# Antibody substitutions against the HigA family addiction module antidote protein

Target sequence: MAKLLDEIHPGEILIEDFLRPMGISARRLASDIDVSPSRISEIIHGHRPITADTALRLGLFFGMEPRFWLNLQAEYDMRMAERQARDKIAPRIRSLEGRGQDVRRRSSLHPRNS

Starting antibody Fv, with each chain numbered sequentially: VH: QVQLQESGPGLVKPSETLSLTCTVSGFTSKKDYWHWVRQAPGKGLEWLGVINYSGDTIYNTPFTSRLTISVDTSKNQFSLKLSSVTAADTAVYYCARSKHRAFDHWGQGTLVTVSS VL: EIVLTQSPDFQSVTPKEKVTITCRASQSVVPFLHWYQQKPDQSPKLLIKHAMILNSGIPSRFSGSGSGTDFTLTINSLEAEDAATYYCQQGNESPSTFGQGTKLEIK

Folding the sequences together gives this model.
């Protein structure tokens, strides 16, 4: 298990690849997308996930697909779960493939390593 | 602004160890990752490995037995050693910084030729 | 290991035309797909990060799109200085990998 590469919260992408290069403050962004300043601050500091509501607002503001933000969040959430919880969760799961003769799984889930 | 510069011998004999140093200048942080990438003449880019500020490394699979990457934070340097080289290791060697998994800063590259 | 396959390998194009280069990944690389330009005897230069974000200092004629496994680099109104080899790169998982490159020449 390698934890060499930090996982990247979507808020870090928001501040470092959008707001800072464009000279947009967190306060201005919150105002322009009609959310509280604390929501933006918590997202930027990695304490709050980007929800579909926030993703839509960001997509409309930046003129881009809202799903970009949801994809970042989903990837982050899966990577964090694999890194932090897989070893605790996996032993408690009784795989469907190993229990029934008449049921087939569509695919296996595999952990991704960075 | 971050700048990277490779240094080391440009000629290495077969079976010996290729050794390079990357000197980093400008602003850096603990979130920076430092990579080695190479490019054989006329060929594409090949990732060799990465090191963080704590000295933790990941190497590309073909190189795990021959490659060592290390960091000296007091000198703002990280280095590459590739043992048991052959002509197939002749390439331009680049050091690079990554941020958010993208290589946003590259050294100018240094050609290392493996020849008798 | 994630294989990135670019298309085409080579393209000869006229200035002012629109150029597209594709990169197909053997598995999902969202969001960590990046594009680089490399001119002869120079180091690579980051153009596009995270599939669609223009890197600082890169002309707006460059853009990126795509998600999942299929990605496109677009050059709108090609300039003579854009003659170079272009690479996609994934940072989704180790080892990081590059596409084989697409060489653009100007007619």
């Amino acid at each position: 298990m390698a934890k060499l590469l930090d996982e990247i919260h979507p808020g870090e992408i928001l501040i470092e690849d959008f707001l800072r290069p464009m000279g947009i403050s967190a306060r201005r962004l919150a105002s322009d997308i009609d959310v509280s300043p604390s929501r933006i601050s918590e997202i930027i500091h990695g304490h709050r996930p980007i929800t579909a509501d926030t993703a839509l607002r960001l997509g409309l503001f930046f003129g881009m697909e809202p799903r970009f933000w949801l994809n970042l969040q989903a990837e982050y959430d899966m990577r964090m779960a694999e890194r932090q919880a897989r070893d605790k969760i996996a032993p408690r799961i009784r795989s469907l493939e190993g229990r029934g003769q008449d049921v087939r799984r569509r695919s296996s889930l595999h952990p991704r390593n960075s | 602004q971050v700048q990277l510069q490779e240094s080391g011998p440009g000629l290495v004999k077969p079976s010996e160890t290729l050794s390079l140093t990357c000197t980093v200048s400008g602003f850096t942080s603990k979130k920076d990752y430092w990579h080695w990438v190479r490019q054989a003449p006329g060929k594409g880019l090949e990732w060799l490995g990465v090191i963080n500020y704590s000295g933790d490394t990941i190497y590309n699979t073909p190189f795990t037995s021959r490659l060592t990457i290390s960091v000296d934070t007091s000198k703002n340097q990280f280095s590459l050693k590739l043992s048991s080289v052959t002509a197939a290791d002749t390439a331009v060697y680049y050091c690079a910084r990554s941020k958010h998994r993208a290589f946003d800063h590259w050294g100018q590259g240094t050609l290392v030729t493996v020849s008798s | 290991e994630i294989v990135l396959t670019q298309s085409p390998d080579f393209q000869s194009v006229t200035p002012k035309e629109k150029v597209t280069i594709t990169c197909r990944a053997s598995q999902s690389v969202v969001p960590f797909l990046h594009w680089y330009q490399q001119k002869p005897d120079q180091s690579p230069k980051l153009l596009i990060k995270h599939a669609m974000i223009l890197n600082s200092g890169i002309p707006s004629r460059f853009s990126g799109s795509g998600s999942g496994t299929d990605f496109t680099l677009t050059i709108n109104s090609l300039e003579a200085e854009d003659a170079a080899t272009y690479y996609c790169q994934q940072g989704n998982e180790s080892p990081s990998t590059f596409g084989q490159g697409t060489k653009l020449e100007i007619k």

Every structure and binding effect described here is computed, not measured.

## Variant 1

What happens with heavy-chain p.Ile58Thr and p.His100Leu plus light-chain p.Ile53Asp and p.Glu93His? In the starting template, Ile58 contacts target Leu4, His100 hydrogen-bonds to target Glu12 and Asp17, Ile53 meets target Asp17 and Phe18, and Glu93 is peripheral.

The variant underperforms in silico. Leu100 forfeits the hydrogen bonds, and Asp53 sits near target Asp17, probably repelling it.

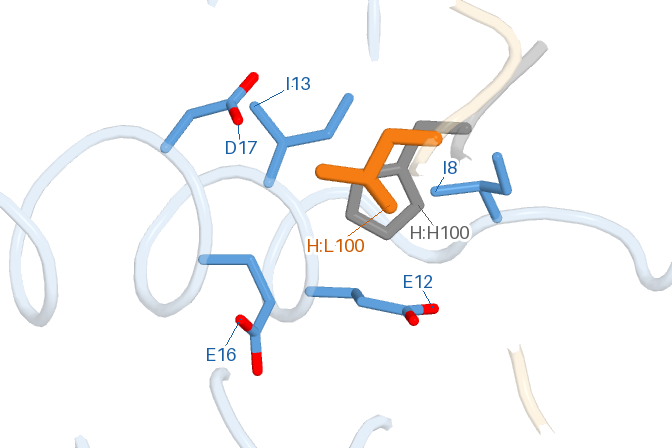
Heavy-chain p.His100Leu, old side chain gray and new orange, with target Ile8, Glu12 and Asp17 in blue. Dashes in these pictures mark polar contacts in a single prediction; the description keeps to bonds found in a majority of the models.

## Variant 2

How do light-chain p.Met52Val and p.Asn92Tyr fare? Met52 lies against target Met64 and Phe68; Asn92 hydrogen-bonds to target Arg79.

The modelled interface improves, and this becomes the template. Val52 retains the Phe68 contact. Tyr92 keeps a backbone bond to Arg79 and adds packing and a hydrogen bond with target Glu75. Either substitution could be responsible.

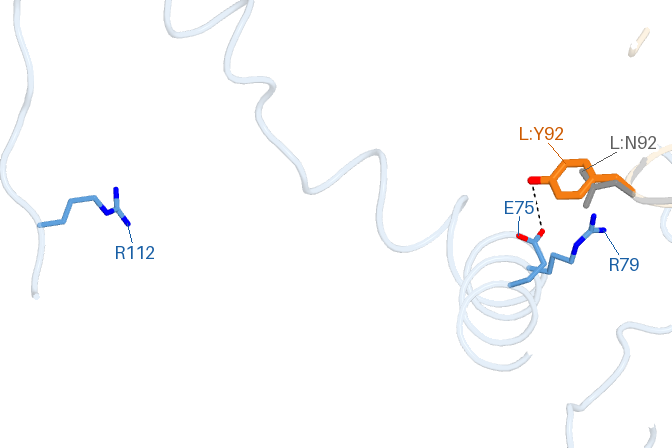
Light-chain p.Asn92Tyr with target Glu75 and Arg79.

## Variant 3

What follows from heavy-chain p.Arg101Lys and light-chain p.Lys49His? Arg101 contacts target Leu5 and Ile8 and forms a salt bridge with Glu7; Lys49 pairs with target Asp17.

Computed binding goes down. Lys101 still touches Ile8, and His49 touches Asp17, but both salt bridges disappear, a likely cost on this acidic surface.

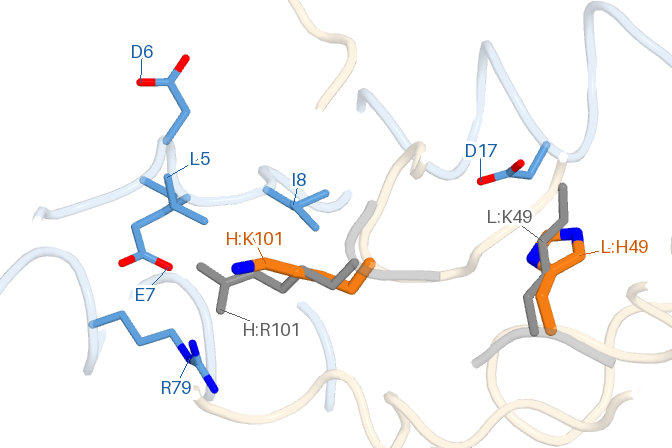
Heavy-chain p.Arg101Lys and light-chain p.Lys49His with target Glu7, Ile8 and Asp17.

## Variant 4

What about heavy-chain p.Asn52Arg, p.Asp56Glu and p.His100Leu with light-chain p.Pro31Val? Asn52 grazes target Leu4, which Asp56 contacts. His100 sits among target Ile8, Glu12, Ile13 and Glu16; Pro31 meets target Leu72 and Glu75.

This variant outperforms the template in silico and replaces it. Arg52 bonds to target Asp6 and the Leu4 backbone, Glu56 and Leu100 preserve their predecessors' packing, and Val31 contacts target Phe68 and Leu72. Charge pairing or hydrophobic fit may contribute.

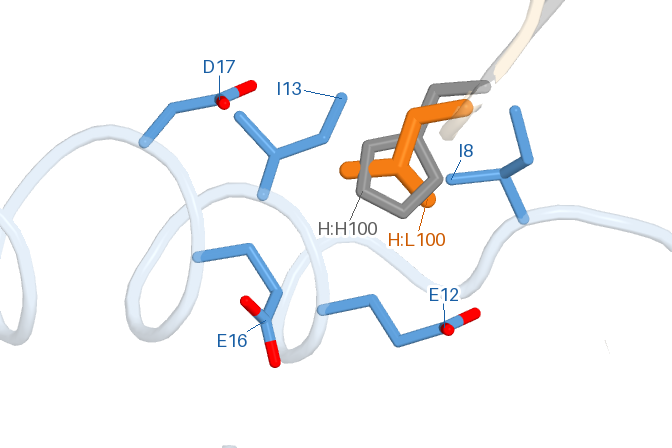
Heavy-chain p.His100Leu with target Ile8, Glu12, Ile13 and Glu16.

## Variant 5

Do heavy-chain p.Thr28Ile and light-chain p.Ser94Ala matter? Neither original residue consistently touches the target.

Computed binding stays about level, so the template stands. Ala94 only brushes target Met1 and Ile28 gains no partner, which probably explains it.

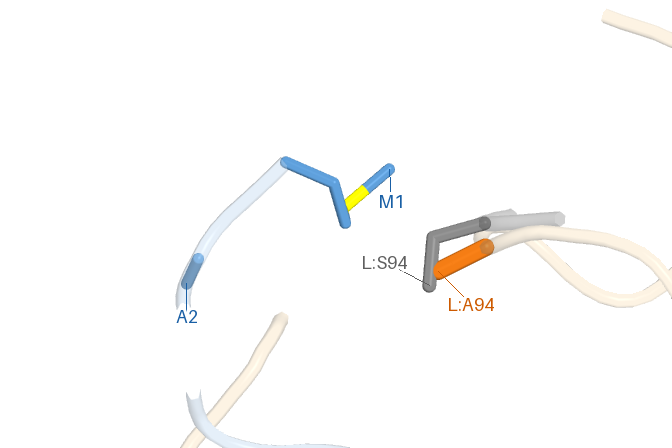
Light-chain p.Ser94Ala with target Met1 and Ala2.

## Variant 6

What if light-chain p.Ser94Ala accompanies heavy-chain p.Lys30Ser and p.Tyr53Leu? These positions have no lasting target contacts.

The modelled interface is essentially unchanged, and the template stays. The replacements also seem too remote to engage the target.

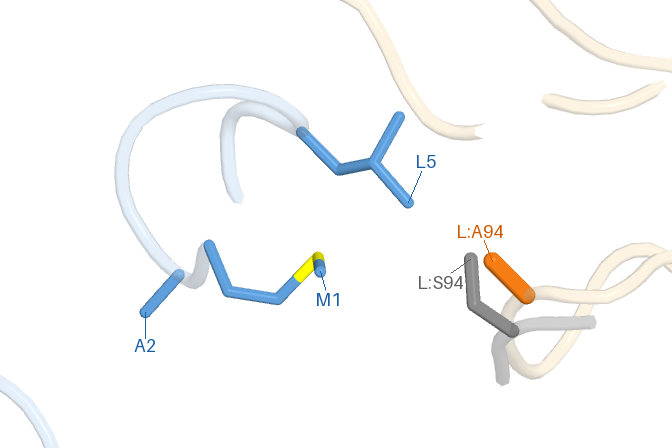
Light-chain p.Ser94Ala with target Met1, Ala2 and Leu5.

## Variant 7

How do heavy-chain p.Ile58Leu and p.Leu100His work with light-chain p.Ser56Tyr? Ile58 contacts target Leu4, Leu100 nestles beside target Ile8 and Ile13, and Ser56 skims target Pro21.

The variant roughly matches the template in silico and is not kept. His100 retains the packing and hydrogen-bonds to target Glu12, suggesting that this site accepts either residue. Leu58 and Tyr56 make little or no contact.

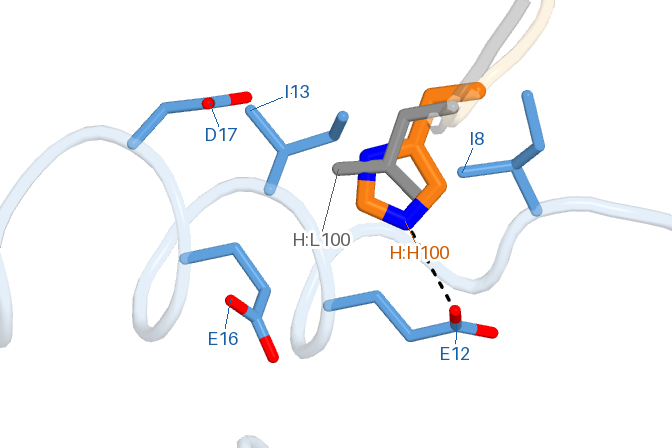
Heavy-chain p.Leu100His with target Ile8, Glu12 and Ile13.

## Variant 8

What do light-chain p.Ile53Phe, p.Glu93Val and p.Ser96Trp do? Ile53 rests against target Asp17, Phe18 and Phe68; the others lack stable partners.

The modelled interface deteriorates sharply. Phe53 trades target Asp17 for Met64, Trp96 reaches target Leu5, and Val93 grazes target Arg79. The bulky rings may disturb the fit, though contacts alone do not explain so large a loss.

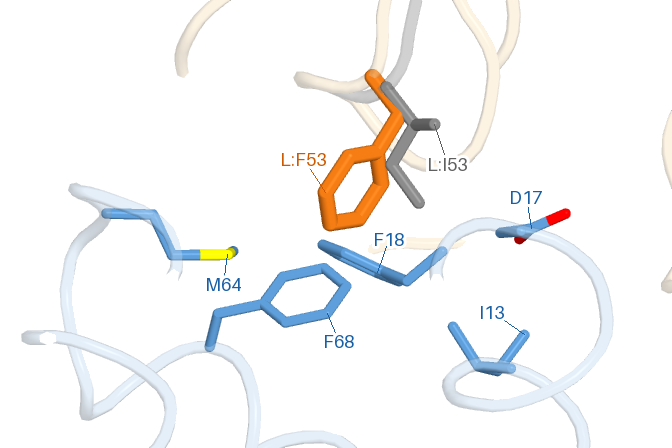
Light-chain p.Ile53Phe with target Asp17, Phe18, Met64 and Phe68.

## Variant 9

What comes of heavy-chain p.Lys31Asn and light-chain p.Val30Lys? Lys31 brushes target Asp6, while Val30 lies against target Asn71 and Glu75.

The pair is computed to be unfavorable. Asn31 remains marginal, and Lys30 gains a salt bridge with Glu75. Lost packing may outweigh it: light-chain Phe32 also leaves target Leu72, and light-chain His50 leaves target Phe68.

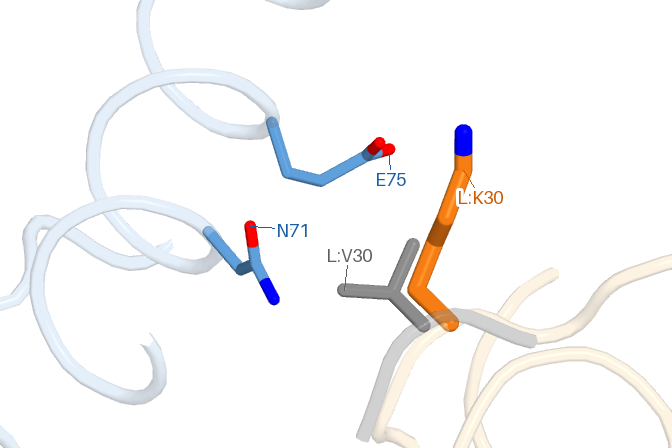
Light-chain p.Val30Lys with target Asn71 and Glu75.

## Variant 10

What happens when heavy-chain p.Glu56Asp and p.Leu100His and light-chain p.Val31Pro and p.Val52Met restore starting residues? Glu56 touches target Leu4, Leu100 occupies the target's Ile8 patch, and both valines contact target Phe68.

Computed binding goes down steeply. Asp56 loses Leu4 and Pro31 loses Phe68, while His100 keeps its packing and Met52 regains target Met64. Since variant 7 tolerates His100, the other reversions are likelier causes.

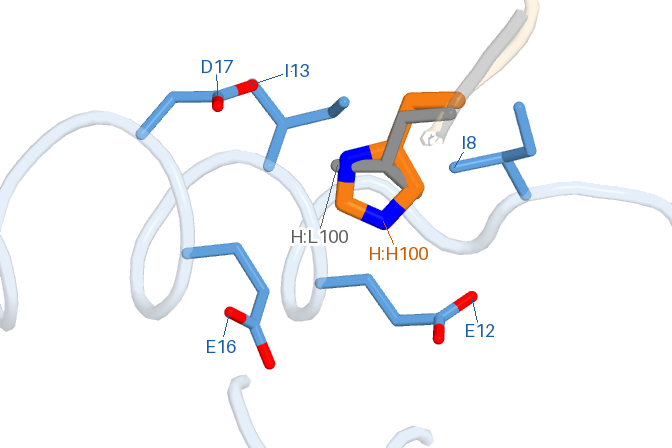
Heavy-chain p.Leu100His with target Ile8, Ile13 and Glu16.

## Variant 11

How do heavy-chain p.Ile58Val and p.Arg101Gly fare alongside light-chain p.Val52Ile and p.Ser94Ala? Arg101 engages target Leu5 through Ile8, Ile58 meets target Leu4, Val52 meets target Phe68, and Ser94 is unengaged.

The combination is expected to hurt. Ile52 keeps Phe68, but Val58 leaves Leu4 and Gly101 merely grazes Ile8. Losing arginine's salt bridge, hydrogen bond and packing is the probable cause.

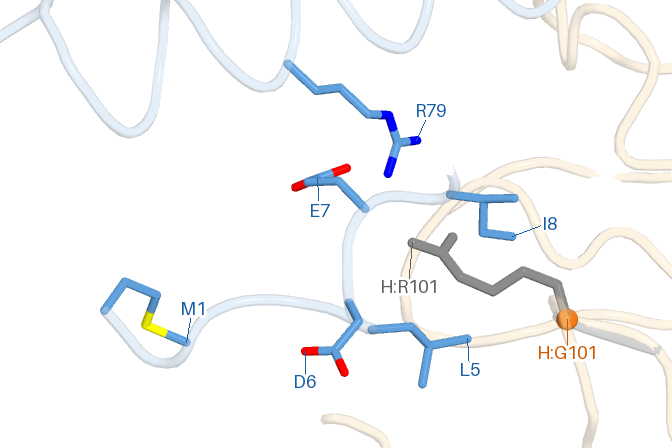
Heavy-chain p.Arg101Gly with target Leu5, Asp6, Glu7 and Ile8.

## Variant 12

What about heavy-chain p.Arg52Asn, p.Glu56Asp and p.Ile58Leu with light-chain p.Tyr92Phe? The heavy-chain residues all contact target Leu4, with Arg52 also bridging to target Asp6. Tyr92 engages target Glu75 and Arg79.

Computed binding hardly moves, and the template remains. The heavy-chain replacements lose their contacts, perhaps offset by a salt bridge from heavy-chain Lys31 to target Glu12. Phe92 still lies against Glu75, suggesting that tyrosine's hydroxyl is dispensable.

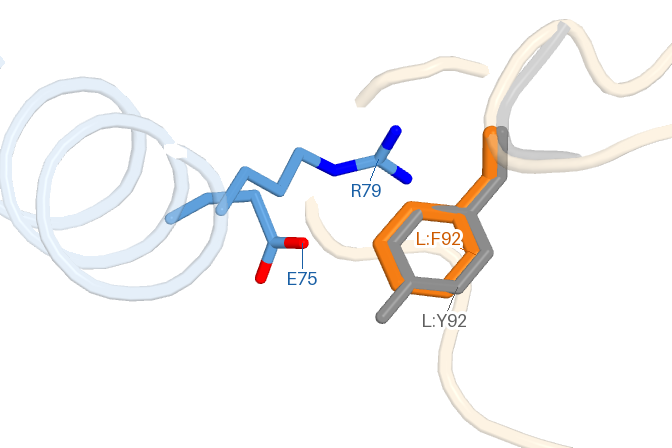
Light-chain p.Tyr92Phe with target Glu75 and Arg79.

## Variant 13

What results from heavy-chain p.Leu100Val and p.Arg101Lys with light-chain p.Ile53Tyr? Leu100 spans target Ile8, Glu12, Ile13 and Glu16, Arg101 pairs with target Glu7, and Ile53 contacts target Asp17, Phe18 and Phe68.

The variant underperforms badly in silico. The antibody shifts position, with Val100 losing Glu16, Lys101 losing Glu7, and Tyr53 losing Phe68 while bonding to the Asp17 backbone. Several anchors probably weaken together.

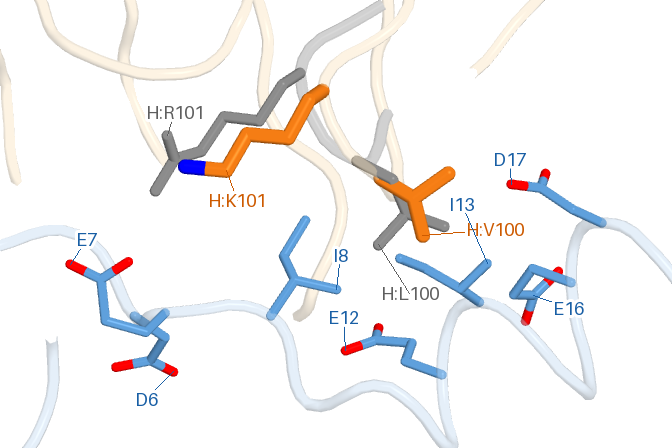
Heavy-chain p.Leu100Val and p.Arg101Lys with target Glu7, Ile8 and Glu16.

## Variant 14

How does heavy-chain p.Arg52Tyr combine with light-chain p.Ile53Phe and p.Tyr92Asn? Arg52 pairs with target Asp6, Ile53 lies by target Phe18 and Phe68, and Tyr92 covers target Glu75.

The set is computed to be strongly unfavorable. Tyr52 only skims target Leu4, Phe53 loses Phe68, and Asn92 loses Glu75. A ring at light-chain position 53 is again suspect, though never tested alone.

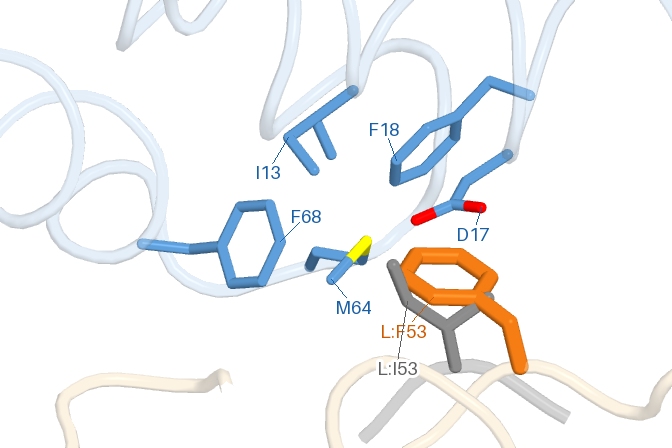
Light-chain p.Ile53Phe with target Asp17, Phe18 and Phe68.

## Variant 15

What do heavy-chain p.Arg52Asn and p.Leu100His do with light-chain p.Tyr92Asn? The template residues' partners include target Asp6, Ile8 and Glu75, respectively.

The modelled interface deteriorates. Asn52 bonds to the target's Leu4 backbone and His100 to target Glu12, but the Asp6 bridge and position 92's Glu75 contacts vanish. Variants 7 and 12 tolerate these heavy-chain reversions separately, which points tentatively to the missing tyrosine ring.

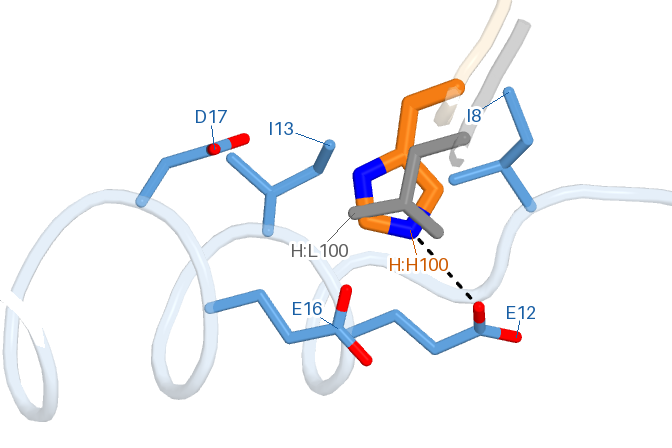
Heavy-chain p.Leu100His with target Ile8, Glu12 and Glu16.

## Variant 16

What follows from heavy-chain p.Val50Ile and p.Ile58Ala with light-chain p.Pro95Leu? Only Ile58 consistently touches the target, at Leu4.

Computed binding goes up, making this the template. Ile50 takes over packing against Leu4 as Ala58 recedes. Leu95 has no stable contact but may reshape its loop, since neighbouring Ser94 now meets target Leu5. The individual contributions are unresolved.

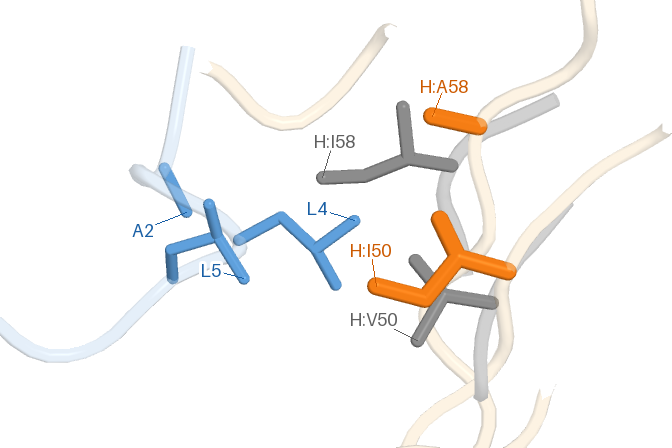
Heavy-chain p.Ile58Ala and p.Val50Ile with target Ala2, Leu4 and Leu5.

## Variant 17

How do heavy-chain p.Tyr33Leu, p.Ala58Leu and p.Leu100Phe fare with light-chain p.Ser94Trp? Tyr33 hydrogen-bonds to the target backbone at Leu4 and Asp6. Ala58 grazes Leu4, Leu100 covers the target's Ile8 patch, and Ser94 touches target Leu5.

These substitutions are expected to hurt. Leu58, Phe100 and Trp94 all add contacts, but Leu33 retains only Leu5. Losing tyrosine's hydrogen bonds may outweigh the extra packing.

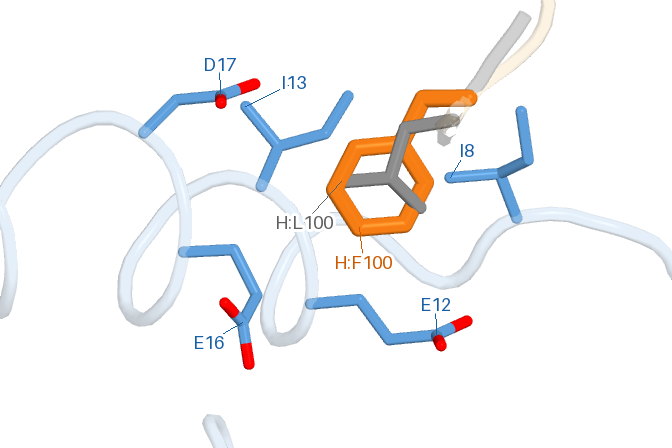
Heavy-chain p.Leu100Phe with target Ile8, Ile13 and Asp17.

## What the predictions favor

Variant 16 is the best design and far outperforms the start in silico. It carries heavy-chain p.Val50Ile, p.Asn52Arg, p.Asp56Glu, p.Ile58Ala and p.His100Leu, with light-chain p.Pro31Val, p.Met52Val, p.Asn92Tyr and p.Pro95Leu.

Its sequence: VH: QVQLQESGPGLVKPSETLSLTCTVSGFTSKKDYWHWVRQAPGKGLEWLGIIRYSGETAYNTPFTSRLTISVDTSKNQFSLKLSSVTAADTAVYYCARSKLRAFDHWGQGTLVTVSS VL: EIVLTQSPDFQSVTPKEKVTITCRASQSVVVFLHWYQQKPDQSPKLLIKHAVILNSGIPSRFSGSGSGTDFTLTINSLEAEDAATYYCQQGYESLSTFGQGTKLEIK

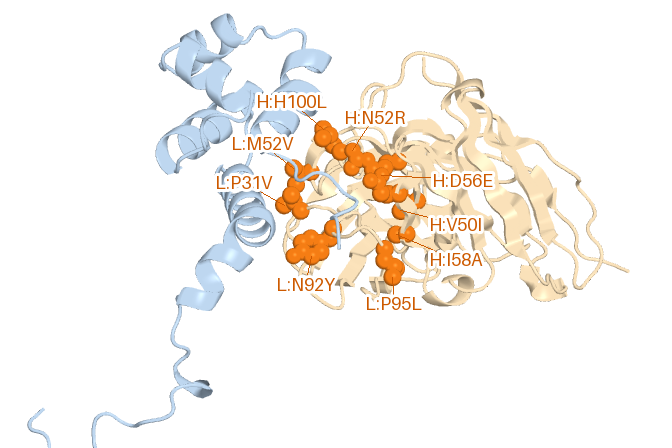
The final complex, with the target pale blue, the binder pale orange and side chains that differ from the start as orange spheres.

Because substitutions come in groups, each position's preference is an inference. Along target Leu4 to Ile8, the predictions favor heavy-chain Tyr33 for hydrogen bonds to the backbone, Ile50 for packing and Arg101 for its reach to target Glu7. Heavy-chain position 100 accepts leucine or histidine, and heavy-chain Arg52 appears replaceable by asparagine. Positive charges at heavy-chain Lys31 and Lys99 and light-chain Lys49 complement target Glu12, Glu16 and Asp17.

Around target Phe18, Phe68, Asn71 and Leu72, the predictions favor compact, branched hydrophobic residues at light-chain positions 30, 31, 52 and 53, with an aromatic ring at 92 against target Glu75. They argue against charge or aromatic bulk at light-chain 53, lysine at light-chain 30, and shorter replacements for heavy-chain Tyr33 or Arg101.